# An antibody Fv against a Tad2 family protein

The surface covered by this antibody ran from the end of a helix, across a partly hydrophobic set of strands, to loops rich in lysine. It belonged to a Thoeris anti-defense Tad2 family protein from Leuconostoc. All structures and binding effects described here were inferred by computation, not observed.

Target sequence: MRNINITEATKKALQSGRGITRPDFIKNTKYGLWFLPTKSTLGYLIIDNKEITPLWQPSANDIIANDWIVYG

Starting Fv: VH: QVQLVQSGAEVKKPGSSVKVSCKASGGSFRLSIFSWVRQAPGQGLEWMGGIRTVVDDTNYAQKFQGRVTITADESTSTAYMELSSLRSEDTAVYYCARMWLKPPFDPDEDDNRGYIWGQGTTVTVSS VL: QSALTQPASVSASPGQSITISCTGTSSDVEDMDFVSWYQQHPGKAPKLLIFDVSNRASGVSHRFSGSKSGNTASLTISGLQAEDEADYYCASGAYEFALVFGTGTKVTVL

Modelled complex:
Amino acid sequence: MRNINITEATKKALQSGRGITRPDFIKNTKYGLWFLPTKSTLGYLIIDNKEITPLWQPSANDIIANDWIVYG
Amino acid sequence: QVQLVQSGAEVKKPGSSVKVSCKASGGSFRLSIFSWVRQAPGQGLEWMGGIRTVVDDTNYAQKFQGRVTITADESTSTAYMELSSLRSEDTAVYYCARMWLKPPFDPDEDDNRGYIWGQGTTVTVSS
Amino acid sequence: QSALTQPASVSASPGQSITISCTGTSSDVEDMDFVSWYQQHPGKAPKLLIFDVSNRASGVSHRFSGSKSGNTASLTISGLQAEDEADYYCASGAYEFALVFGTGTKVTVL
Repeated sequence: MRNINITEATKKALQSGRGITRPDFIKNTKYGLWFLPTKSTLGYLIIDNKEITPLWQPSANDIIANDWIVYG
Repeated sequence: QVQLVQSGAEVKKPGSSVKVSCKASGGSFRLSIFSWVRQAPGQGLEWMGGIRTVVDDTNYAQKFQGRVTITADESTSTAYMELSSLRSEDTAVYYCARMWLKPPFDPDEDDNRGYIWGQGTTVTVSS
Repeated sequence: QSALTQPASVSASPGQSITISCTGTSSDVEDMDFVSWYQQHPGKAPKLLIFDVSNRASGVSHRFSGSKSGNTASLTISGLQAEDEADYYCASGAYEFALVFGTGTKVTVL
């Protein structure tokens, strides 16, 4: 599992049809919080405890982070 | 626990259409990618297209663009593939395959993150 | 139109080890991080063996292992047994979750 920036993680996720997350989003949780990139106006889907919400609103810290991983 | 059961064999005439169903059980239907793959007699595996069920996002191999339609019905947990304008070279076994999108630590599911396949549907196109 | 090339056939005696290569040959396959391997006996559906290069699927014998180097993925079958005689396909994700299959390898147990 390799830590990468959000751009690289998103490209790999789109290739595989999977999502992205950061370690802090999955730490101490049963299913984790992760994000499924789309090419649509739905943006990234938020997946939390198997519940799905469109239009993820990343923080600036999320955007510049380098600990993103492909997940899902 | 995860199973895909496809509709039965079909014999079709050239120029007609076929619609194959793929009933899924186990796992999250909504968080799935369904791919349709065919295999002509004595040939390898050929991807036709797929759908991400959460957004009904489809992608089709260029060879089949315009002839293939892939859909999914969450209420019945069933994916469909329809191939139109059939020719004799479309004679093949048609497989649905499912990859679900899940966390690696889901205790209720197998830790498989590849495709699980249906039993296949033989479609024969002949005059 | 496969972007992944495999040897057409490989044969060996029971108990030996074999390795099947799977090499990316198209720009449509950007990297090999998500390669999977499938076993297909005659008349049967493919069965998942390996996902994400090296992870064995549930219930798959530890005799099957996967690896990669550069744009080549490899499946190794150790301790070859008669029931391993089958066709083997690699597969990789491509643009917009498209799936690209290898050309297939027939394994014969001598």

Numbering runs sequentially along each chain. Binder residues carry the label VH or VL, and unlabelled residues are the target's. Each variant was built on, and compared with, the best design so far, called the parent.

## The VH loops around Gly17 and Tyr31

The binder with methionine in place of VH Arg52 and phenylalanine in place of VH Asp106 was a weaker predicted hit than the parent. The arginine had hydrogen-bonded to the Pro37 backbone, whereas methionine only grazed Leu36 and Thr38. Phenylalanine kept the aspartate's packing on Tyr31 but could not form its salt bridge with Lys50. Either polar loss may have mattered.

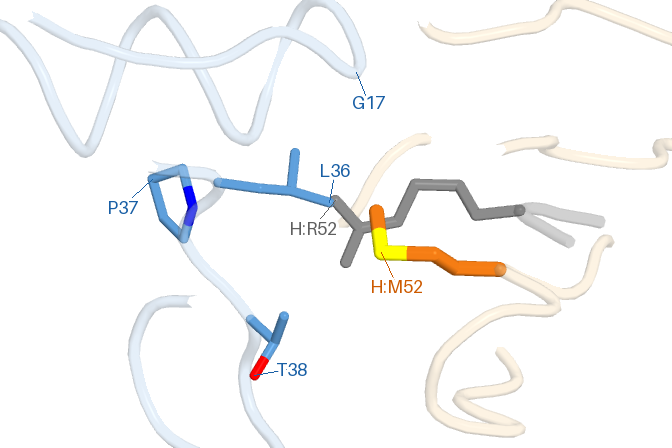
Methionine in place of VH Arg52 near Leu36, Pro37 and Thr38, with the old side chain gray, the new one orange and target residues blue. Only one of the repeated predictions is pictured each time, with dashes for its possible hydrogen bonds; the description keeps to bonds found in a majority of the models.

The form with aspartate in place of VH Leu101 and threonine in place of VH Pro107 was predicted to grip about as tightly as the parent. Leucine had rested on Gly17, Arg18 and Leu36, while aspartate lay against Trp34 and Gly72. Threonine lost the proline's contact with Lys30. VH Arg52 switched its hydrogen bond from the backbone of Pro37 to that of Gly17, so contacts seemed mostly to have been traded. The parent stayed.

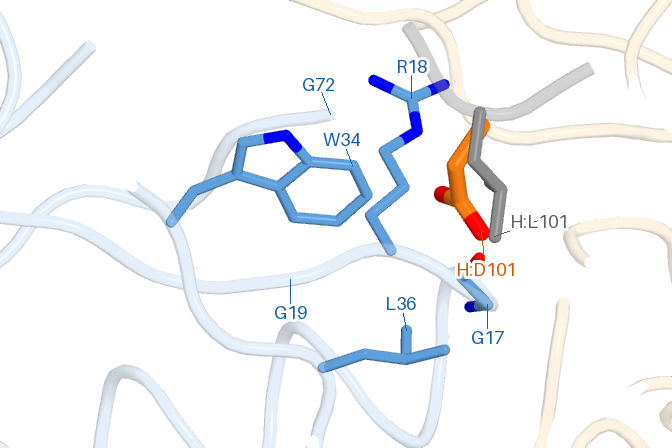
Aspartate in place of VH Leu101, with Gly17, Arg18, Trp34, Leu36 and Gly72.

With tyrosine in place of VH Ile33 and glutamate in place of VL Tyr95, modelled binding appeared unaffected. The new tyrosine still packed on Gly17 and added a hydrogen bond to its backbone. Glutamate, despite its charge, gave up the old ring's packing and hydrogen bond with Lys39. Gain and loss may have cancelled, and neither edit was kept.

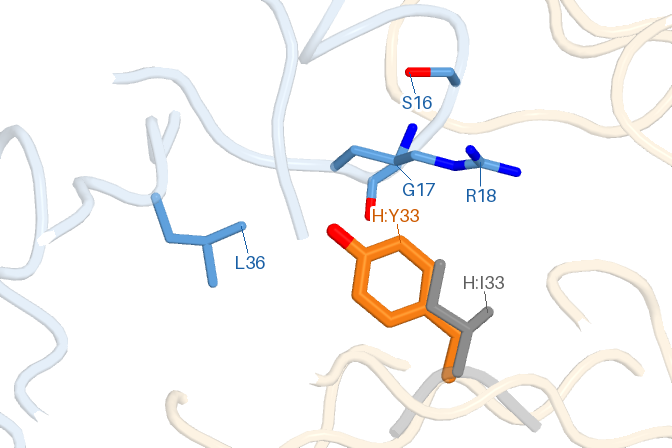
Tyrosine in place of VH Ile33, beside Ser16, Gly17, Arg18 and Leu36.

## CDR-H3 and CDR-L3, from Arg18 to Lys39

What glutamine in place of VH Arg113 did was boost predicted binding. The arginine had made a backbone hydrogen bond to Arg18, but it also brought two positive charges close together. Neutral glutamine kept that bond and added one to the Gly72 backbone. Relief of repulsion and the new bond probably both helped. This variant became the parent.

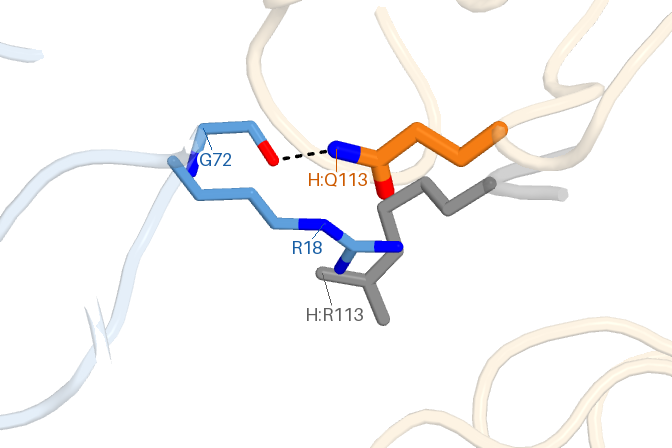
Glutamine in place of VH Arg113, with Arg18 and Gly72.

Tyrosine in place of VH Asp108, together with aspartate in place of VL Ala94, weakened computed binding. VH Asp108 had formed a salt bridge with Lys30 and a hydrogen bond with Tyr31. Tyrosine found no stable partner, and its loop neighbours lost their packing on Tyr31. VL position 94 only brushed Gln15 in either form, making the VH edit the likelier cause.

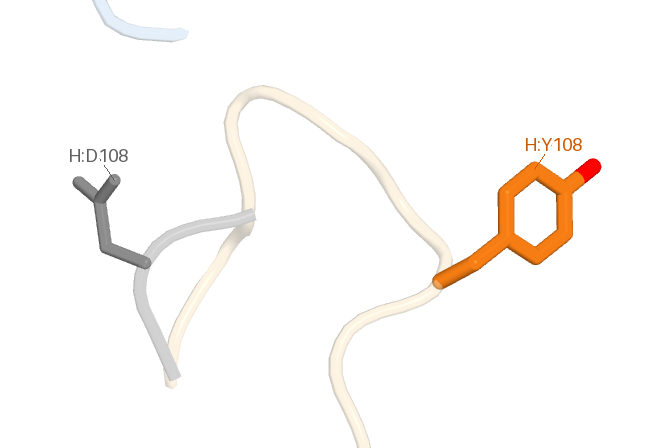
Tyrosine in place of VH Asp108, with the old binder laid onto the new pose and no target residue close enough to draw.

The variant with glycine in place of VH Leu101 and arginine in place of VL Gly93 was expected to bind less strongly. Glycine had no side chain to replace the leucine's packing on Arg18 and Leu36, and VH Arg52 lost its bond to Pro37. The new arginine lay against Gln15 and Ser16 and hydrogen-bonded to the Ser16 backbone, but these gains were apparently outweighed.

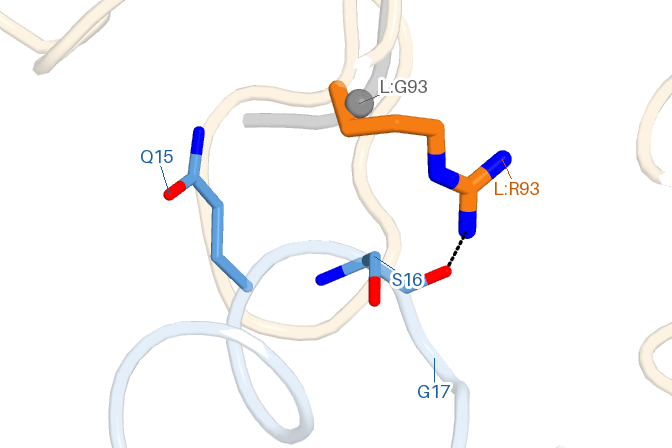
Arginine in place of VL Gly93, with Gln15, Ser16 and Gly17.

The binder with tyrosine in place of VL Phe34 and glycine in place of VL Glu96 was a weaker hit in the prediction. Tyrosine sat on Ser16 and Val70 as phenylalanine had. Glycine gained a backbone hydrogen bond with Leu14 but surrendered the packing and salt bridge with Lys39, plausibly the larger effect.

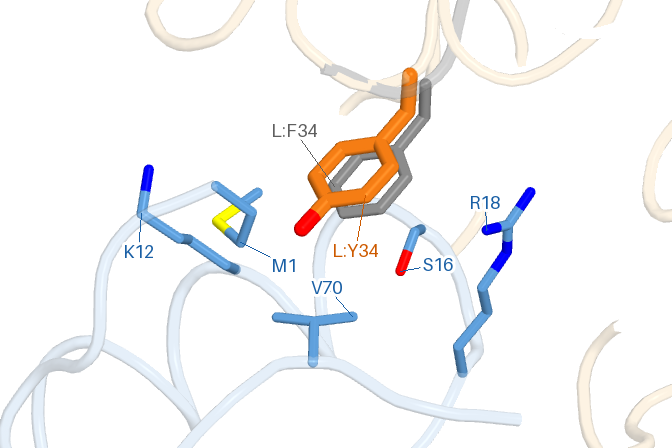
Tyrosine in place of VL Phe34, among Met1, Lys12, Ser16, Arg18 and Val70.

The form with phenylalanine in place of VL Gly93 and aspartate in place of VL Glu96 was predicted to grip more tightly. Phenylalanine preserved the backbone hydrogen bond to Gln15 and covered Gln15 and Ser16 with its ring. The shorter acid stopped packing on Lys39 but kept the salt bridge. The added surface was a plausible source of the gain, although neither edit was tested alone. Both passed into the new parent.

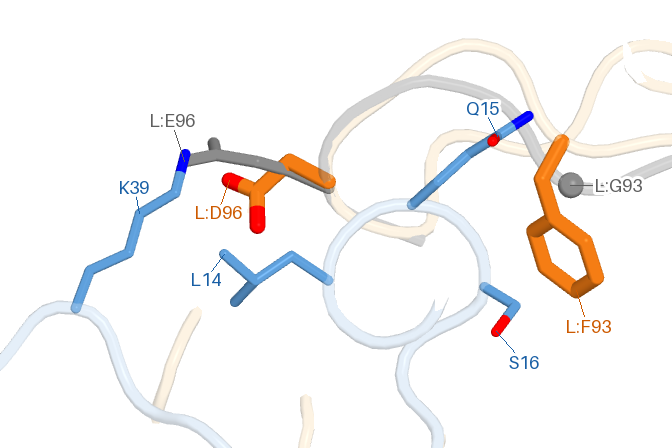
Phenylalanine in place of VL Gly93 and aspartate in place of VL Glu96, with Leu14, Gln15, Ser16 and Lys39.

With isoleucine in place of VH Leu101 and threonine in place of VH Asp106, modelled binding appeared diminished. Isoleucine left Arg18 for Trp34 and Gly72, much as aspartate had done in a variant that held level. Threonine lost both Tyr31 and the Lys50 salt bridge, and the nearby prolines slipped off Tyr31 and Lys30. That pointed toward the missing acid.

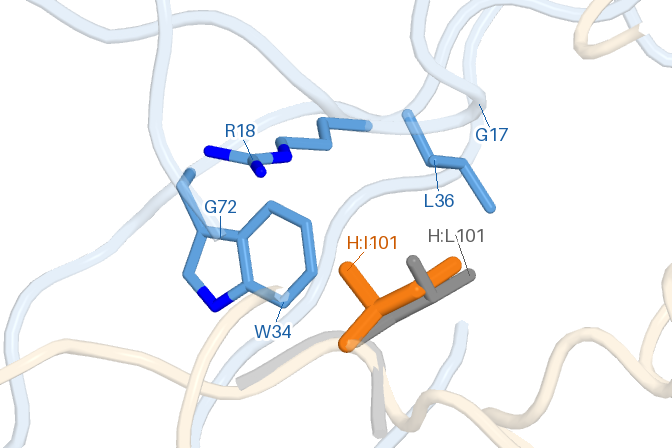
Isoleucine in place of VH Leu101, with Gly17, Arg18, Trp34, Leu36 and Gly72.

Leucine in place of VL Ala94 essentially left predicted binding as it was. Like alanine, it scarcely reached Gln15, so the extra bulk seemed to have nothing to cover. A backbone hydrogen bond appeared between VL Asp96 and Leu14 without evident benefit, and the edit was dropped.

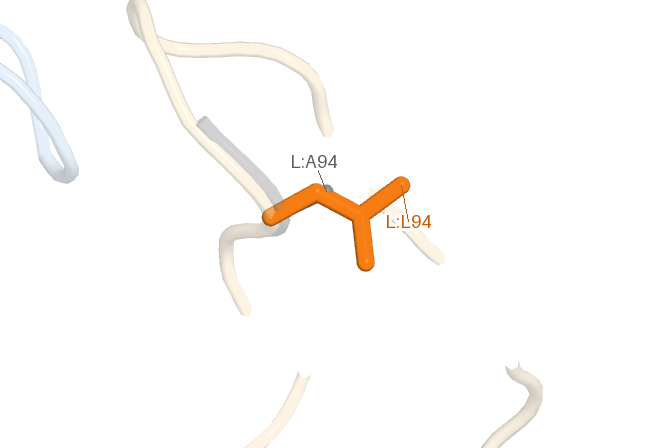
Leucine in place of VL Ala94, with no target residue near enough to draw.

Glycine in place of VH Pro103, with serine in place of VL Asp96, weakened computed binding. The proline ring had packed on Tyr31 and Tyr71. Glycine made only glancing contacts and may have loosened the loop, since VH Asp106 and VH Pro107 also lost packing. Serine reduced the Lys39 salt bridge to a hydrogen bond, a second possible cost.

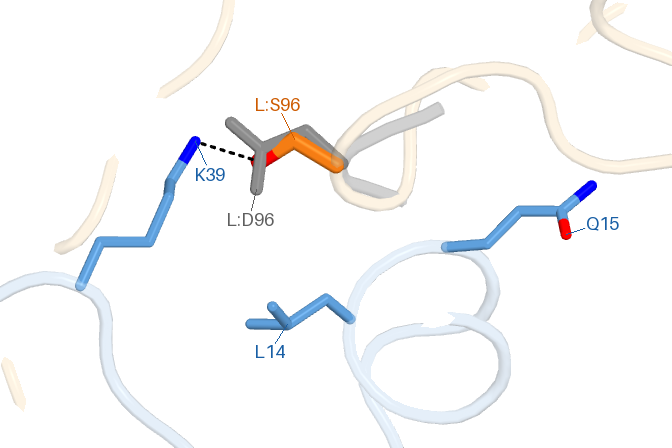
Serine in place of VL Asp96, with Leu14, Gln15 and Lys39.

## CDR-H1 and the patch around Ile52

The variant with isoleucine in place of VH Arg30 and phenylalanine in place of VH Arg52 was expected to bind less strongly. VH Arg30 had packed on Ile52, which the shorter isoleucine hardly reached. Phenylalanine lay on Gly17 and Leu36 but, like methionine earlier, could not donate the hydrogen bond to Pro37. Hydrophobic contact seemed a poor substitute, though both tests included a second edit.

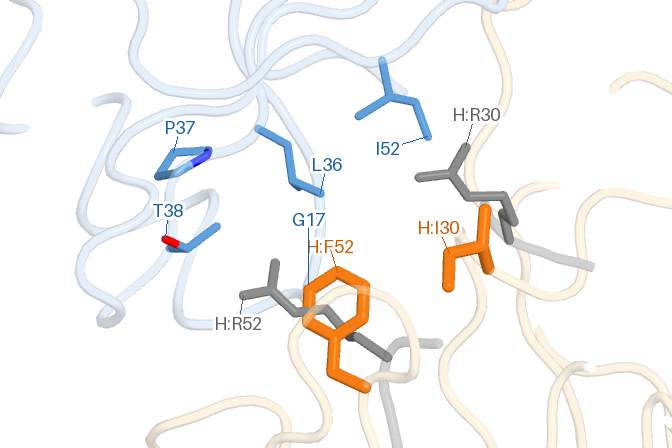
Isoleucine in place of VH Arg30 and phenylalanine in place of VH Arg52, with Gly17, Leu36, Pro37, Thr38 and Ile52.

The binder with proline in place of VH Ile33 and asparagine in place of VH Asp108 was a weaker predicted hit. Proline lost most of the contact with Gly17. In this parent VH Asp108 had engaged Tyr31 and Lys50, and asparagine, similar in shape but uncharged, held neither. VH Asp106 lost them too, suggesting that the loop's contacts depended on one another.

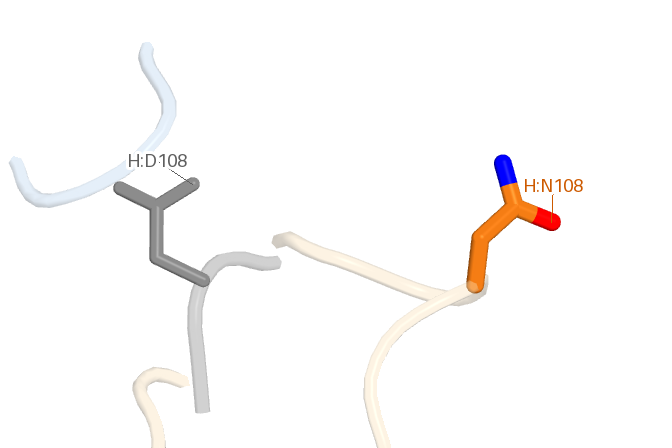
Asparagine in place of VH Asp108, with the old binder overlaid on the new pose and no target residue within drawing range.

The form with threonine in place of VH Ile33 was predicted to grip less tightly. The smaller, more polar side chain only skimmed Gly17, and VH Arg52 also stopped packing there. Glycine leaves its backbone exposed, and this single edit suggested that the binder needed enough bulk to cover it.

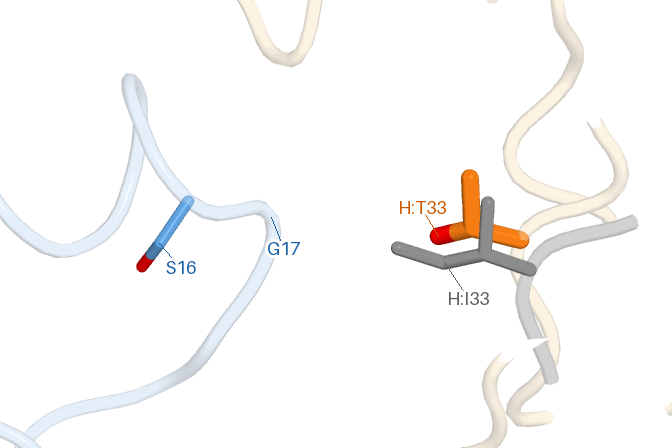
Threonine in place of VH Ile33, beside Ser16 and Gly17.

With asparagine in place of VH Leu31 and serine in place of VL Asp52, modelled binding appeared greatly diminished. Polar asparagine all but abandoned the leucine's hydrophobic contact with Ile47 and Ile52, while serine gave up the salt bridge to Arg18. VH Asp106 and VH Pro107 lost their contacts too. Weakening several separate sites at once may have explained the size of the drop.

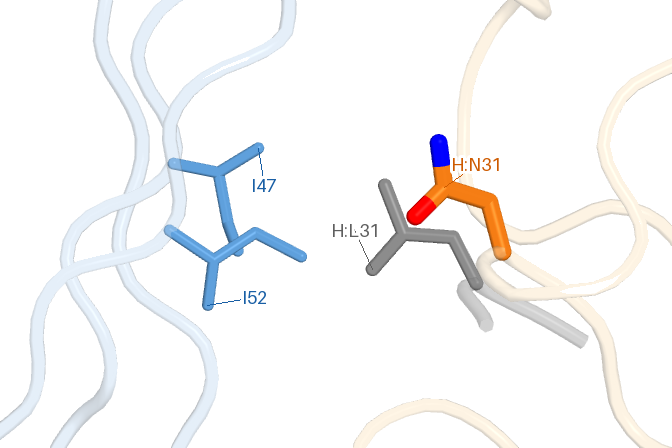
Asparagine in place of VH Leu31, with Ile47 and Ile52.

What tryptophan in place of VH Leu31 and tyrosine in place of VL Phe93 did was reduce predicted binding. Tryptophan kept Ile47 and Ile52 and also reached Trp34 and Lys50, while tyrosine reproduced the phenylalanine's contacts. VH Val54 came off Leu45, perhaps through crowding, but the contacts did not clearly explain the result.

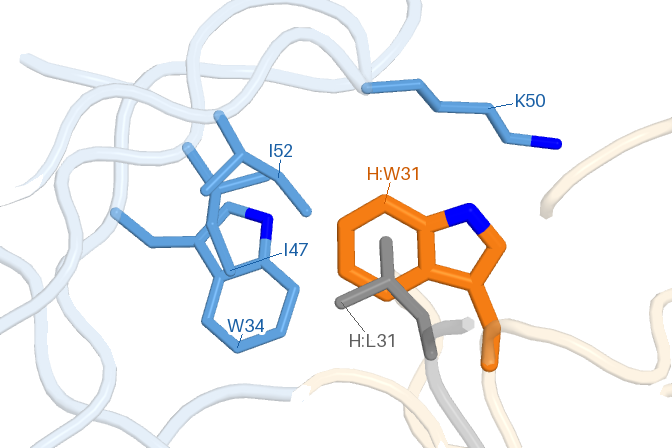
Tryptophan in place of VH Leu31, with Trp34, Ile47, Lys50 and Ile52.

## The Val70 surface and the Thr38 edge

Leucine in place of VH Pro107, with glutamate in place of VL Phe34, sharply weakened computed binding. Leucine lost the proline's packing on Lys30 and Tyr31, and both flanking aspartates let go of Lys50. Glutamate gained a hydrogen bond to Ser16 and a salt bridge to Arg18, but forfeited the ring's packing on Met1, Lys12, Ser16 and Val70. Threonine had been tolerated at VH position 107, so losing the ring may have counted heavily, though leucine could also have disturbed the loop.

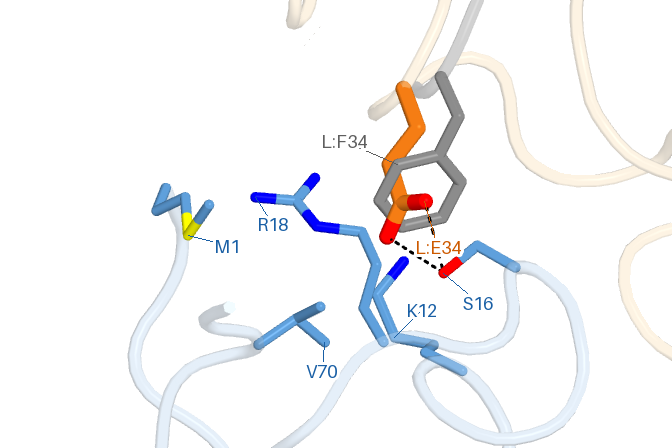
Glutamate in place of VL Phe34, among Met1, Lys12, Ser16, Arg18 and Val70.

The variant with alanine in place of VH Val55 and serine in place of VL Ala98 was expected to bind more strongly. VH position 55 only grazed Thr38, Leu42 and Leu45 before and after, and VL position 98 made no lasting contact, so the effect was probably indirect. VH Arg52 gained a hydrogen bond to the Gly17 backbone, VH Val54 reached Leu36 and VH Gln113 regained its backbone bond to Arg18, although VH Leu31 left Ile47. Both edits were kept.

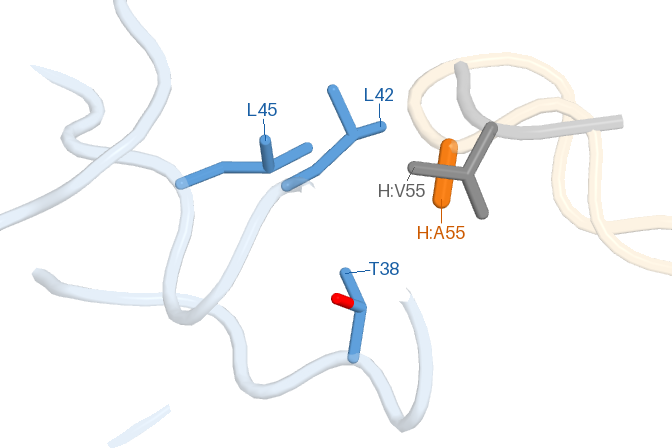
Alanine in place of VH Val55, with Thr38, Leu42 and Leu45.

## The whole interface

That variant was the best overall, with a confidently modelled interface and far better predicted binding than the start. It carried VH Ala55, VH Gln113, VL Phe93, VL Asp96 and VL Ser98.

Final Fv: VH: QVQLVQSGAEVKKPGSSVKVSCKASGGSFRLSIFSWVRQAPGQGLEWMGGIRTVADDTNYAQKFQGRVTITADESTSTAYMELSSLRSEDTAVYYCARMWLKPPFDPDEDDNQGYIWGQGTTVTVSS VL: QSALTQPASVSASPGQSITISCTGTSSDVEDMDFVSWYQQHPGKAPKLLIFDVSNRASGVSHRFSGSKSGNTASLTISGLQAEDEADYYCASFAYDFSLVFGTGTKVTVL

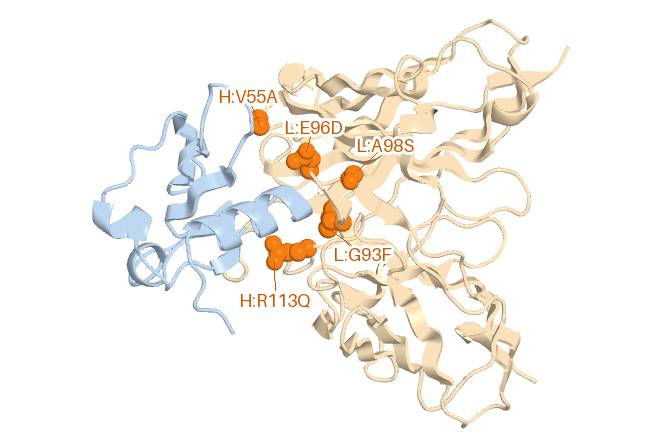
The final complex, with the target pale blue, the binder pale orange and side chains that differ from the start as orange spheres.

The predictions favored acids facing the target's positive charges: VH Asp106 and VH Asp108 in the loop beside Tyr31 and Lys50, VL Asp52 at Arg18, and VL Asp96 at Lys39. VL Asp31 and VL Asp33 paired with Lys12 but went untested. At VH position 113, next to Arg18, neutral glutamine was preferred to arginine.

They also favored phenylalanines at VL positions 34 and 93 over the helix end and Val70, VH Pro103 against Tyr31 and Tyr71, and leucine at VH position 31 against Ile52. Gly17 called for a side chain with the reach of isoleucine at VH position 33, and the nearby backbone for a hydrogen-bond donor such as VH Arg52.

Since most edits came in pairs, the firmest lessons were the isolated ones, at VH positions 33 and 113. Taken together, the predictions argued against removing the acids, trading well-packed side chains for small or polar ones, and assuming that more bulk would mean a tighter fit.